Q: How does an antibody cover a mostly helical surface where acidic and basic side chains lie among hydrophobic ones?

A: It has to pair charges and shield nonpolar surface together. That is the problem posed by the SaV-like protein of an uncultured Caudovirales phage. Every structure and outcome here is computed, not measured.

Q: The target sequence is: MSFFVKKAEPKEIKIPQRIRNLDRASLLQWFDNSIMSLGASFDKWRYHDGPIGEVDDAIIALNNIWEELQGRVDAHN

The starting antibody Fv, numbered sequentially along each chain, is: VH: QVQLQESGPGLVKPSETLSLTCTVSGGSIDTGDHFWTWIRQSPGKGLEWIGHISINGSTIYNPSLKSRLTISIDTSKTQFSLKLSSVTAADTAIYYCVRAYLSIDKQIWGQGTMVTVSS VL: DIQMTQSPSSLSASVGDRVTITCQASQDGDAALNWYQQKPGKAPKLLIYDTDDLNTGVPSRFSGSGSGTDFTFTISSLQPEDIATYFCQHEDLNSMAFGGGTKVEIK

Predicted structure:
């Protein structure tokens, strides 16, 4: 069985309304916070018996904010 | 497993300050995109948001309560707290602490604690 | 401030029935609309966020729809474990408004 991925149109990602409602300054501040949170949660998992679920949450959070940032850049251009 | 537990007096006299603490176990309070939130539910009146605090130091309060309200975090004790001054019978409710995220659809609720304002 | 009018305040239905609950916002706020389930003695549980997105682990018989000021929550086939009170919530980072709740019972 082959697992070749077909070329497809990009699927629309639904970004949480809370993120879509942020002004630019707040969105950038939360992006910076999400970077810090990923690093901290990873360090806790790696060295301090922290839960992997918090690392997963930090990755998802960072990605959602990044998608909104990119979407605003694309709309401007 | 992250768990939240409210604690504080179940009975508060009118005009005094209601003080509650939410203790967080099994997870972090000093990281993440969390909103540390207080919500109350009065008998027969439903759910009312009180306010929240984020680790960025930002507090946002319900305008109807703002003049009497303080929410704070104590990272050394893994707790956040609520103070509501000058209480009346209208402040009688079940008080919940909640961890919510900005950017994902997760919430963790405490079990709630009943606070009665009575002479 | 946005006020949420939720209806009905209570209903009774049979197992397998389709149940519909509505919420109306006093104005279009461009905010998230969420739905919660609360069983007696328990904290509310988030079922649906952002109008129509099912929270993780929530059965597919639950759904939401709506736009602007008018929102609908549906249980496609009522089950005995769905006895609870349901709330809508209109939220943004600066405020939250909850509906008055709908108590759902089995006939």

What comes of heavy-chain I104T? This CDR-H3 isoleucine lies against target Asp57, Ile60 and Ala61, and hydrogen-bonds through its backbone to target Arg18.

A: The modelled interface improves greatly, and this variant becomes the baseline. Thr104 only grazes Arg18, while heavy-chain Asp33 gains a hydrogen bond to target Ser37. A smaller residue may let the loops settle differently, but the contacts do not explain so large a gain.

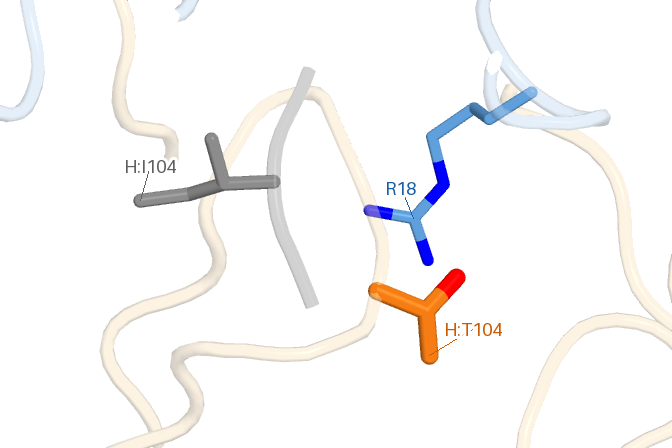
Heavy-chain I104T near target Arg18, with the old binder overlaid on the new pose: old side chain gray, new one orange, target residues blue. Dashes in these pictures mark polar contacts in a single prediction; the text follows the consensus of the predictions, so the two can differ.

Q: What about light-chain E91Y, in CDR-L3, where the glutamate forms a salt bridge with target Arg18?

A: The modelled interface deteriorates sharply. Tyr91 rests against Arg18, but a neutral ring cannot balance its positive charge, which probably accounts for the loss.

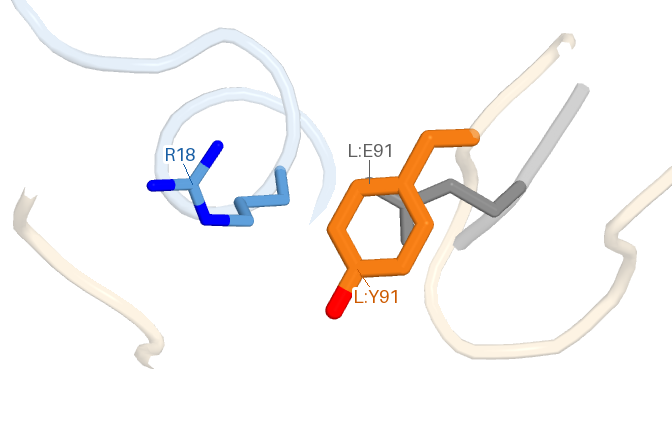
Light-chain E91Y with target Arg18.

Q: Heavy-chain Tyr101, in CDR-H3, touches target Asp57 and Ala61, hydrogen-bonds to their backbones, and uses its own backbone to bond to target Arg18. What does Y101N do?

A: It makes the modelled interface deteriorate. Of those contacts, Asn101 keeps only the bond to Arg18. The short amide seems unable to cover the helix as the ring does.

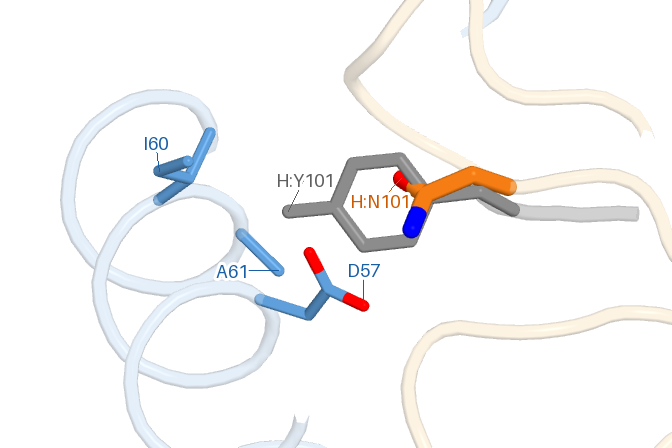
Heavy-chain Y101N with target Asp57, Ile60 and Ala61.

Q: How does heavy-chain G32E fare together with light-chain D30H? The CDR-H1 glycine bonds through its backbone to target Ser37, and the CDR-L1 aspartate likewise to target Gln17 and Asn21.

A: There is a large deterioration in the modelled interface. Both positions keep their backbone bonds, and Glu32 adds contacts with target Asn33 and Met36, but heavy-chain Asp33 loses its bond to Ser37. Replacing glycine may strain the loop, though neither edit can be singled out.

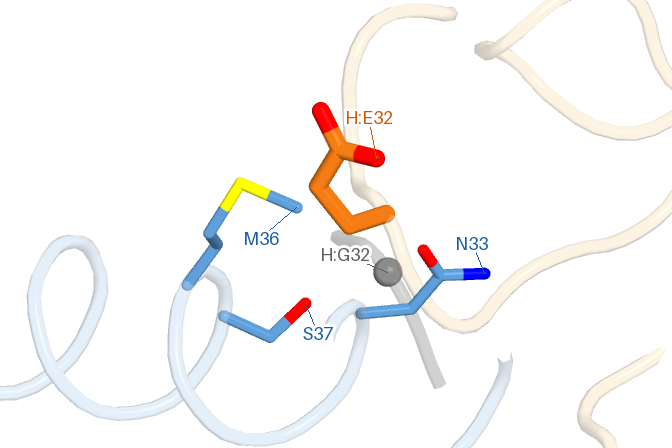
Heavy-chain G32E with target Asn33, Met36 and Ser37.

Q: And light-chain D30N alone, at that aspartate bonded to target Gln17 and Asn21?

A: The modelled interface is essentially unchanged, so the baseline stays. Asn30 keeps the backbone bond to Asn21 but not to Gln17. The negative charge appears dispensable.

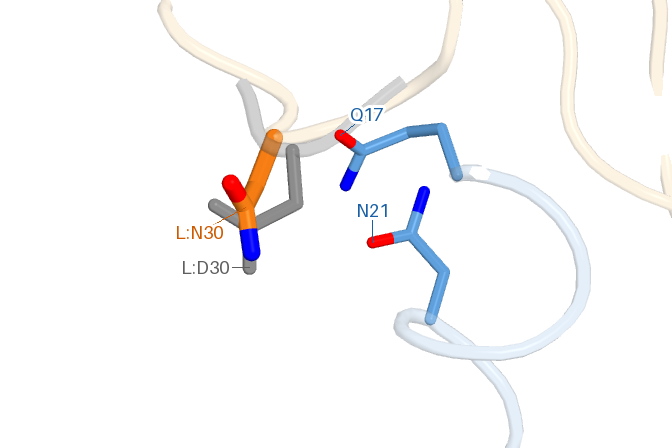
Light-chain D30N with target Gln17 and Asn21.

Q: Heavy-chain Phe35, in CDR-H1, sits against target Arg18 and Trp30. What happens with F35I?

A: The modelled interface deteriorates. Ile35 still meets Trp30 but loses Arg18. Isoleucine branches close to the backbone and may have the wrong shape to span both.

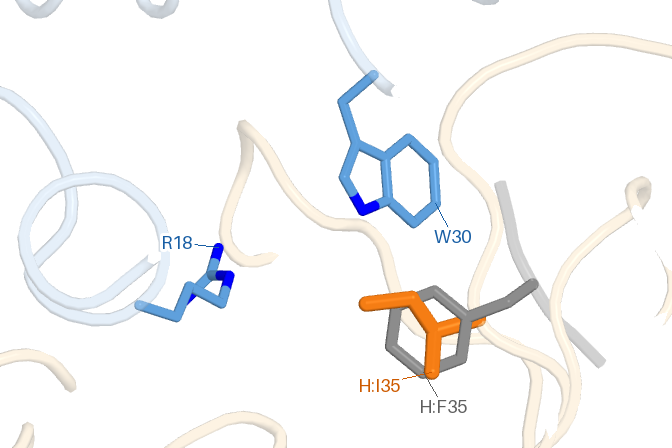
Heavy-chain F35I with target Arg18 and Trp30.

Q: What about heavy-chain Y101F, removing the hydroxyl from the tyrosine that touches and hydrogen-bonds to target Asp57 and Ala61?

A: Here the modelled interface improves, giving a new baseline. Phe101 gives up those hydrogen bonds, keeps its backbone bond to target Arg18, and covers target Ile60 as well as Asp57 and Ala61. Set beside the asparagine result, this suggests the ring matters more than polar bonding.

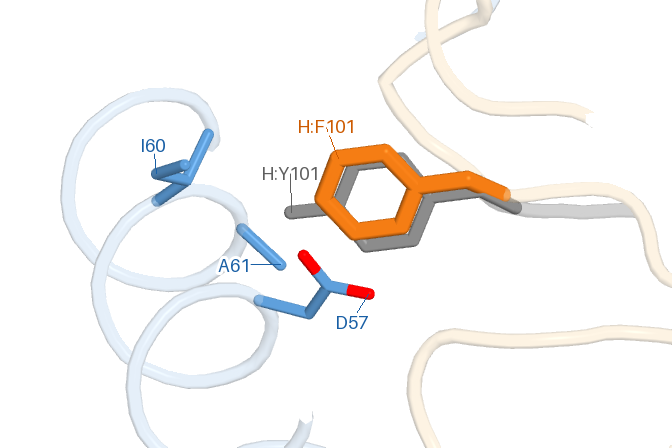
Heavy-chain Y101F with target Asp57, Ile60 and Ala61.

Q: Suppose heavy-chain F101K is paired with light-chain A31K. The phenylalanine covers target Asp57, Ile60 and Ala61, while the CDR-L1 alanine just brushes target Gln17 and Asn21.

A: The modelled interface deteriorates badly. Lys101 forms a salt bridge with Asp57 but leaves Ile60 and Ala61, and Lys31 leans on Gln17. The charge pair probably fails to repay the lost nonpolar contact, although the light-chain edit may contribute.

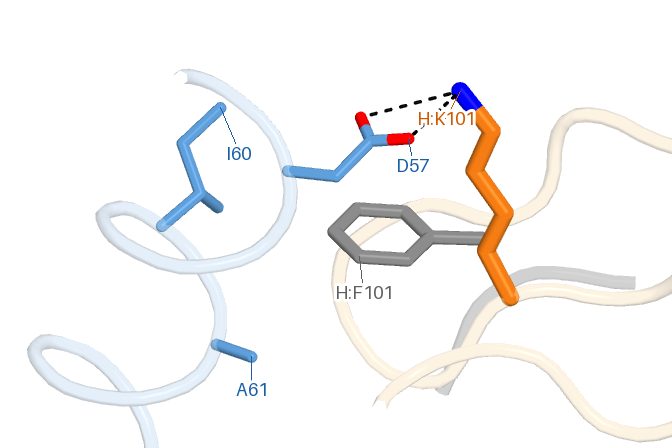
Heavy-chain F101K with target Asp57, Ile60 and Ala61.

Q: What of heavy-chain H34Y with F35L, both in CDR-H1? The histidine touches and hydrogen-bonds to target Asp57, and the phenylalanine contacts target Arg18 and Trp30.

A: Together they improve the modelled interface, and both enter the baseline. Tyr34 keeps the Asp57 contacts, and Leu35, unlike isoleucine, reaches both Arg18 and Trp30. Heavy-chain Thr31 and Gly32 gain bonds to target Ser37 and Asn33 respectively, and heavy-chain Asp33 escapes the like charge of Asp57. The whole loop seems better seated, but the credit cannot be divided.

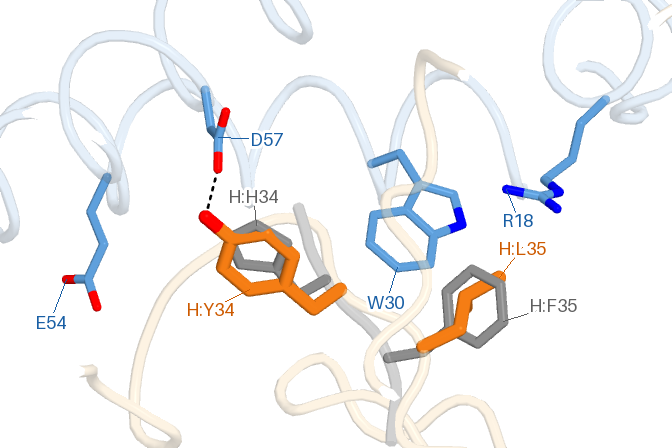
Heavy-chain H34Y and F35L with target Arg18, Trp30, Glu54 and Asp57.

Q: How about heavy-chain G32N with Y34H? The glycine's backbone bonds to target Asn33 and Ser37, and the tyrosine bonds to target Asp57.

A: A steep deterioration of the modelled interface follows. Asn32 presses on Asn33 and target Met36, keeping a backbone bond only to Ser37, and His34 hardly reaches Asp57. Histidine bonds to Asp57 in earlier baselines, so the added side chain at 32 may displace the loop, but that edit is not isolated.

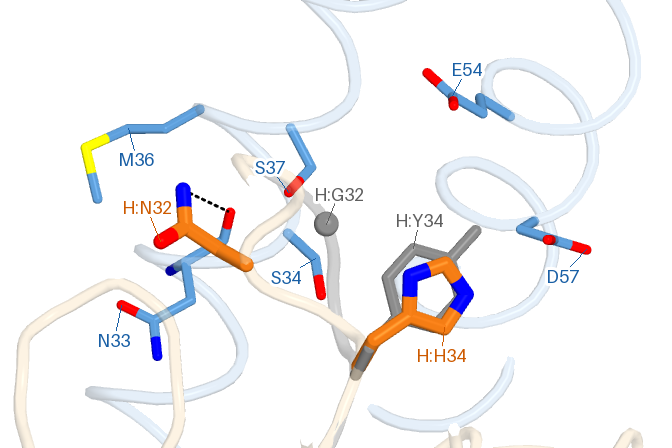
Heavy-chain G32N and Y34H with target Asn33, Ser34, Met36, Ser37, Glu54 and Asp57.

Q: Heavy-chain T31S removes a methyl group from the CDR-H1 threonine that hydrogen-bonds to target Ser37. What is the result?

A: The modelled interface deteriorates markedly. Ser31 retains a hydroxyl yet scarcely meets Ser37, and heavy-chain Gly32 and Asp33 lose their bonds to target Asn33. The methyl plausibly orients the hydroxyl and steadies the loop.

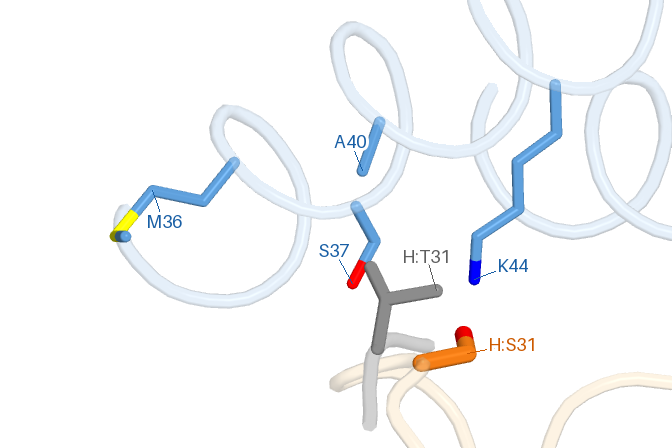
Heavy-chain T31S with target Met36, Ser37, Ala40 and Lys44.

Q: And heavy-chain G32P with Y34L, replacing the glycine bonded to target Asn33 and Ser37 and the tyrosine bonded to target Asp57?

A: The modelled interface deteriorates severely, and the complex cannot be placed reliably, so there are no new contacts to read. Proline lacks a backbone NH and restricts the loop, while leucine's side chain cannot hydrogen-bond. Either could be responsible.

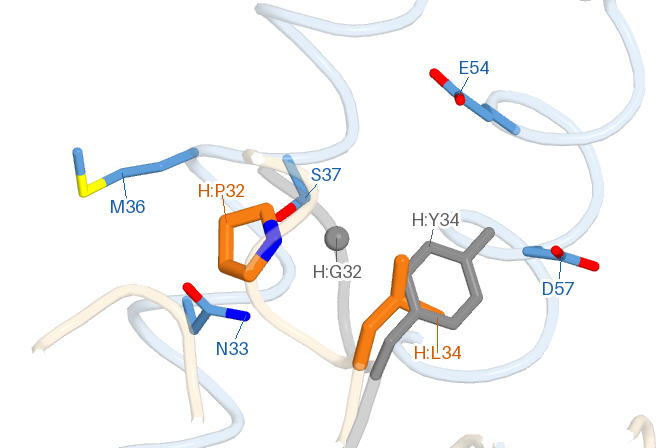
Heavy-chain G32P and Y34L, overlaid on the earlier design's pose, with target Asn33, Met36, Ser37, Glu54 and Asp57.

Q: In CDR-H2, heavy-chain Asn56 touches target Gln29 and Asn33, with a backbone bond to Gln29. What does N56I bring?

A: The modelled interface stays about level, and the edit is not kept. Ile56 preserves those contacts and adds target Trp30, while heavy-chain Thr31 loses its bond to target Ser37. The gain and loss may cancel.

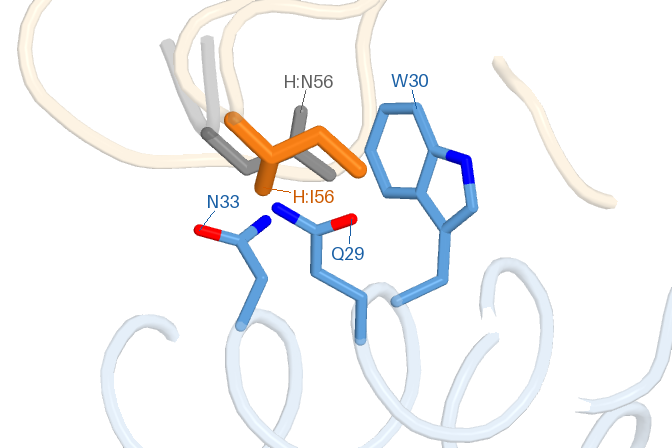
Heavy-chain N56I with target Gln29, Trp30 and Asn33.

Q: What about light-chain D53S with L93I? The CDR-L2 aspartate makes a salt bridge with target Lys14, and the CDR-L3 leucine touches target Asn21.

A: Little changes in the modelled interface, and the baseline stands. Ser53 has no lasting target contact, and Ile93 shifts to target Leu22 and Trp30. Either the salt bridge contributes little or the new hydrophobic contact offsets its loss.

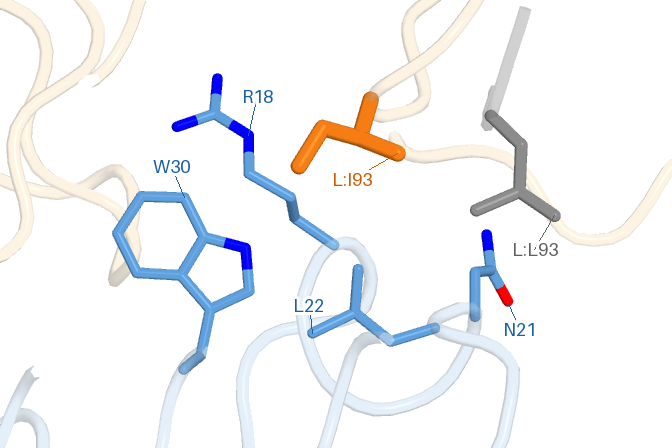
Light-chain L93I with target Arg18, Asn21, Leu22 and Trp30.

Q: How does heavy-chain L35A with R99M turn out? The leucine lies against target Arg18 and Trp30, and the CDR-H3 arginine forms a salt bridge with target Asp57.

A: The modelled interface deteriorates drastically, with no trustworthy placement of the antibody. Alanine is probably too short to fill the space, and methionine cannot pair with the aspartate, but their effects cannot be separated.

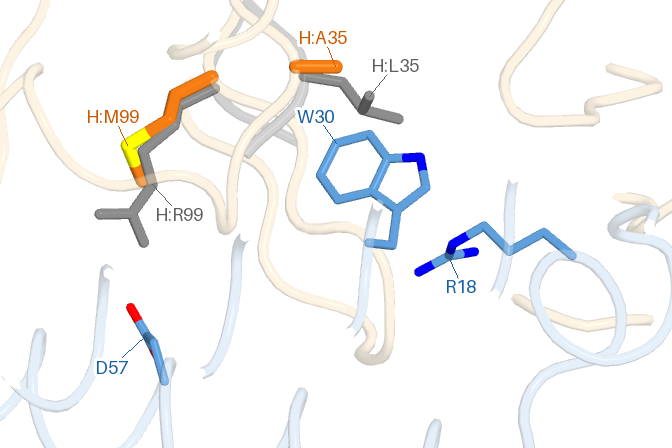
Heavy-chain L35A and R99M with target Arg18, Trp30 and Asp57.

Q: Which design is best overall?

A: The one carrying heavy-chain H34Y, F35L, Y101F and I104T, with the light chain unchanged. Its modelled interface is confidently placed and far better than the starting one.

Its sequence is: VH: QVQLQESGPGLVKPSETLSLTCTVSGGSIDTGDYLWTWIRQSPGKGLEWIGHISINGSTIYNPSLKSRLTISIDTSKTQFSLKLSSVTAADTAIYYCVRAFLSTDKQIWGQGTMVTVSS VL: DIQMTQSPSSLSASVGDRVTITCQASQDGDAALNWYQQKPGKAPKLLIYDTDDLNTGVPSRFSGSGSGTDFTFTISSLQPEDIATYFCQHEDLNSMAFGGGTKVEIK

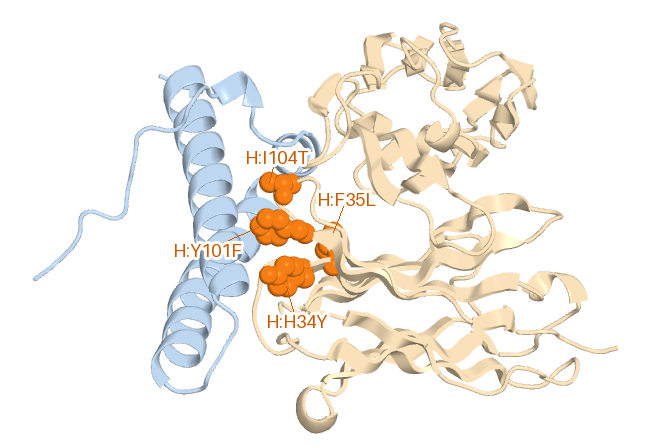
The whole final complex, with the target pale blue, the binder pale orange and side chains that differ from the start as orange spheres.

Q: What does this target want from a binder?

A: The predictions favor an acidic light-chain 91 facing target Arg18, a nonpolar ring at heavy-chain 101 over target Asp57, Ile60 and Ala61, and threonine over isoleucine at heavy-chain 104. In heavy-chain CDR-H1, they favor Thr31 and Gly32 along target Asn33 and Ser37, then Tyr34 bonded to Asp57 alongside Leu35 spanning Arg18 and target Trp30. Heavy-chain Arg99 also pairs with Asp57, though the evidence for it, as for Gly32, comes only from combined edits.

Light-chain 30 and heavy-chain 56 appear more tolerant. The predictions argue against uncharging light-chain 91, trading the ring at heavy-chain 101 for a polar side chain, and trimming heavy-chain 31 or 35. With less certainty, they also discourage any side chain at heavy-chain 32.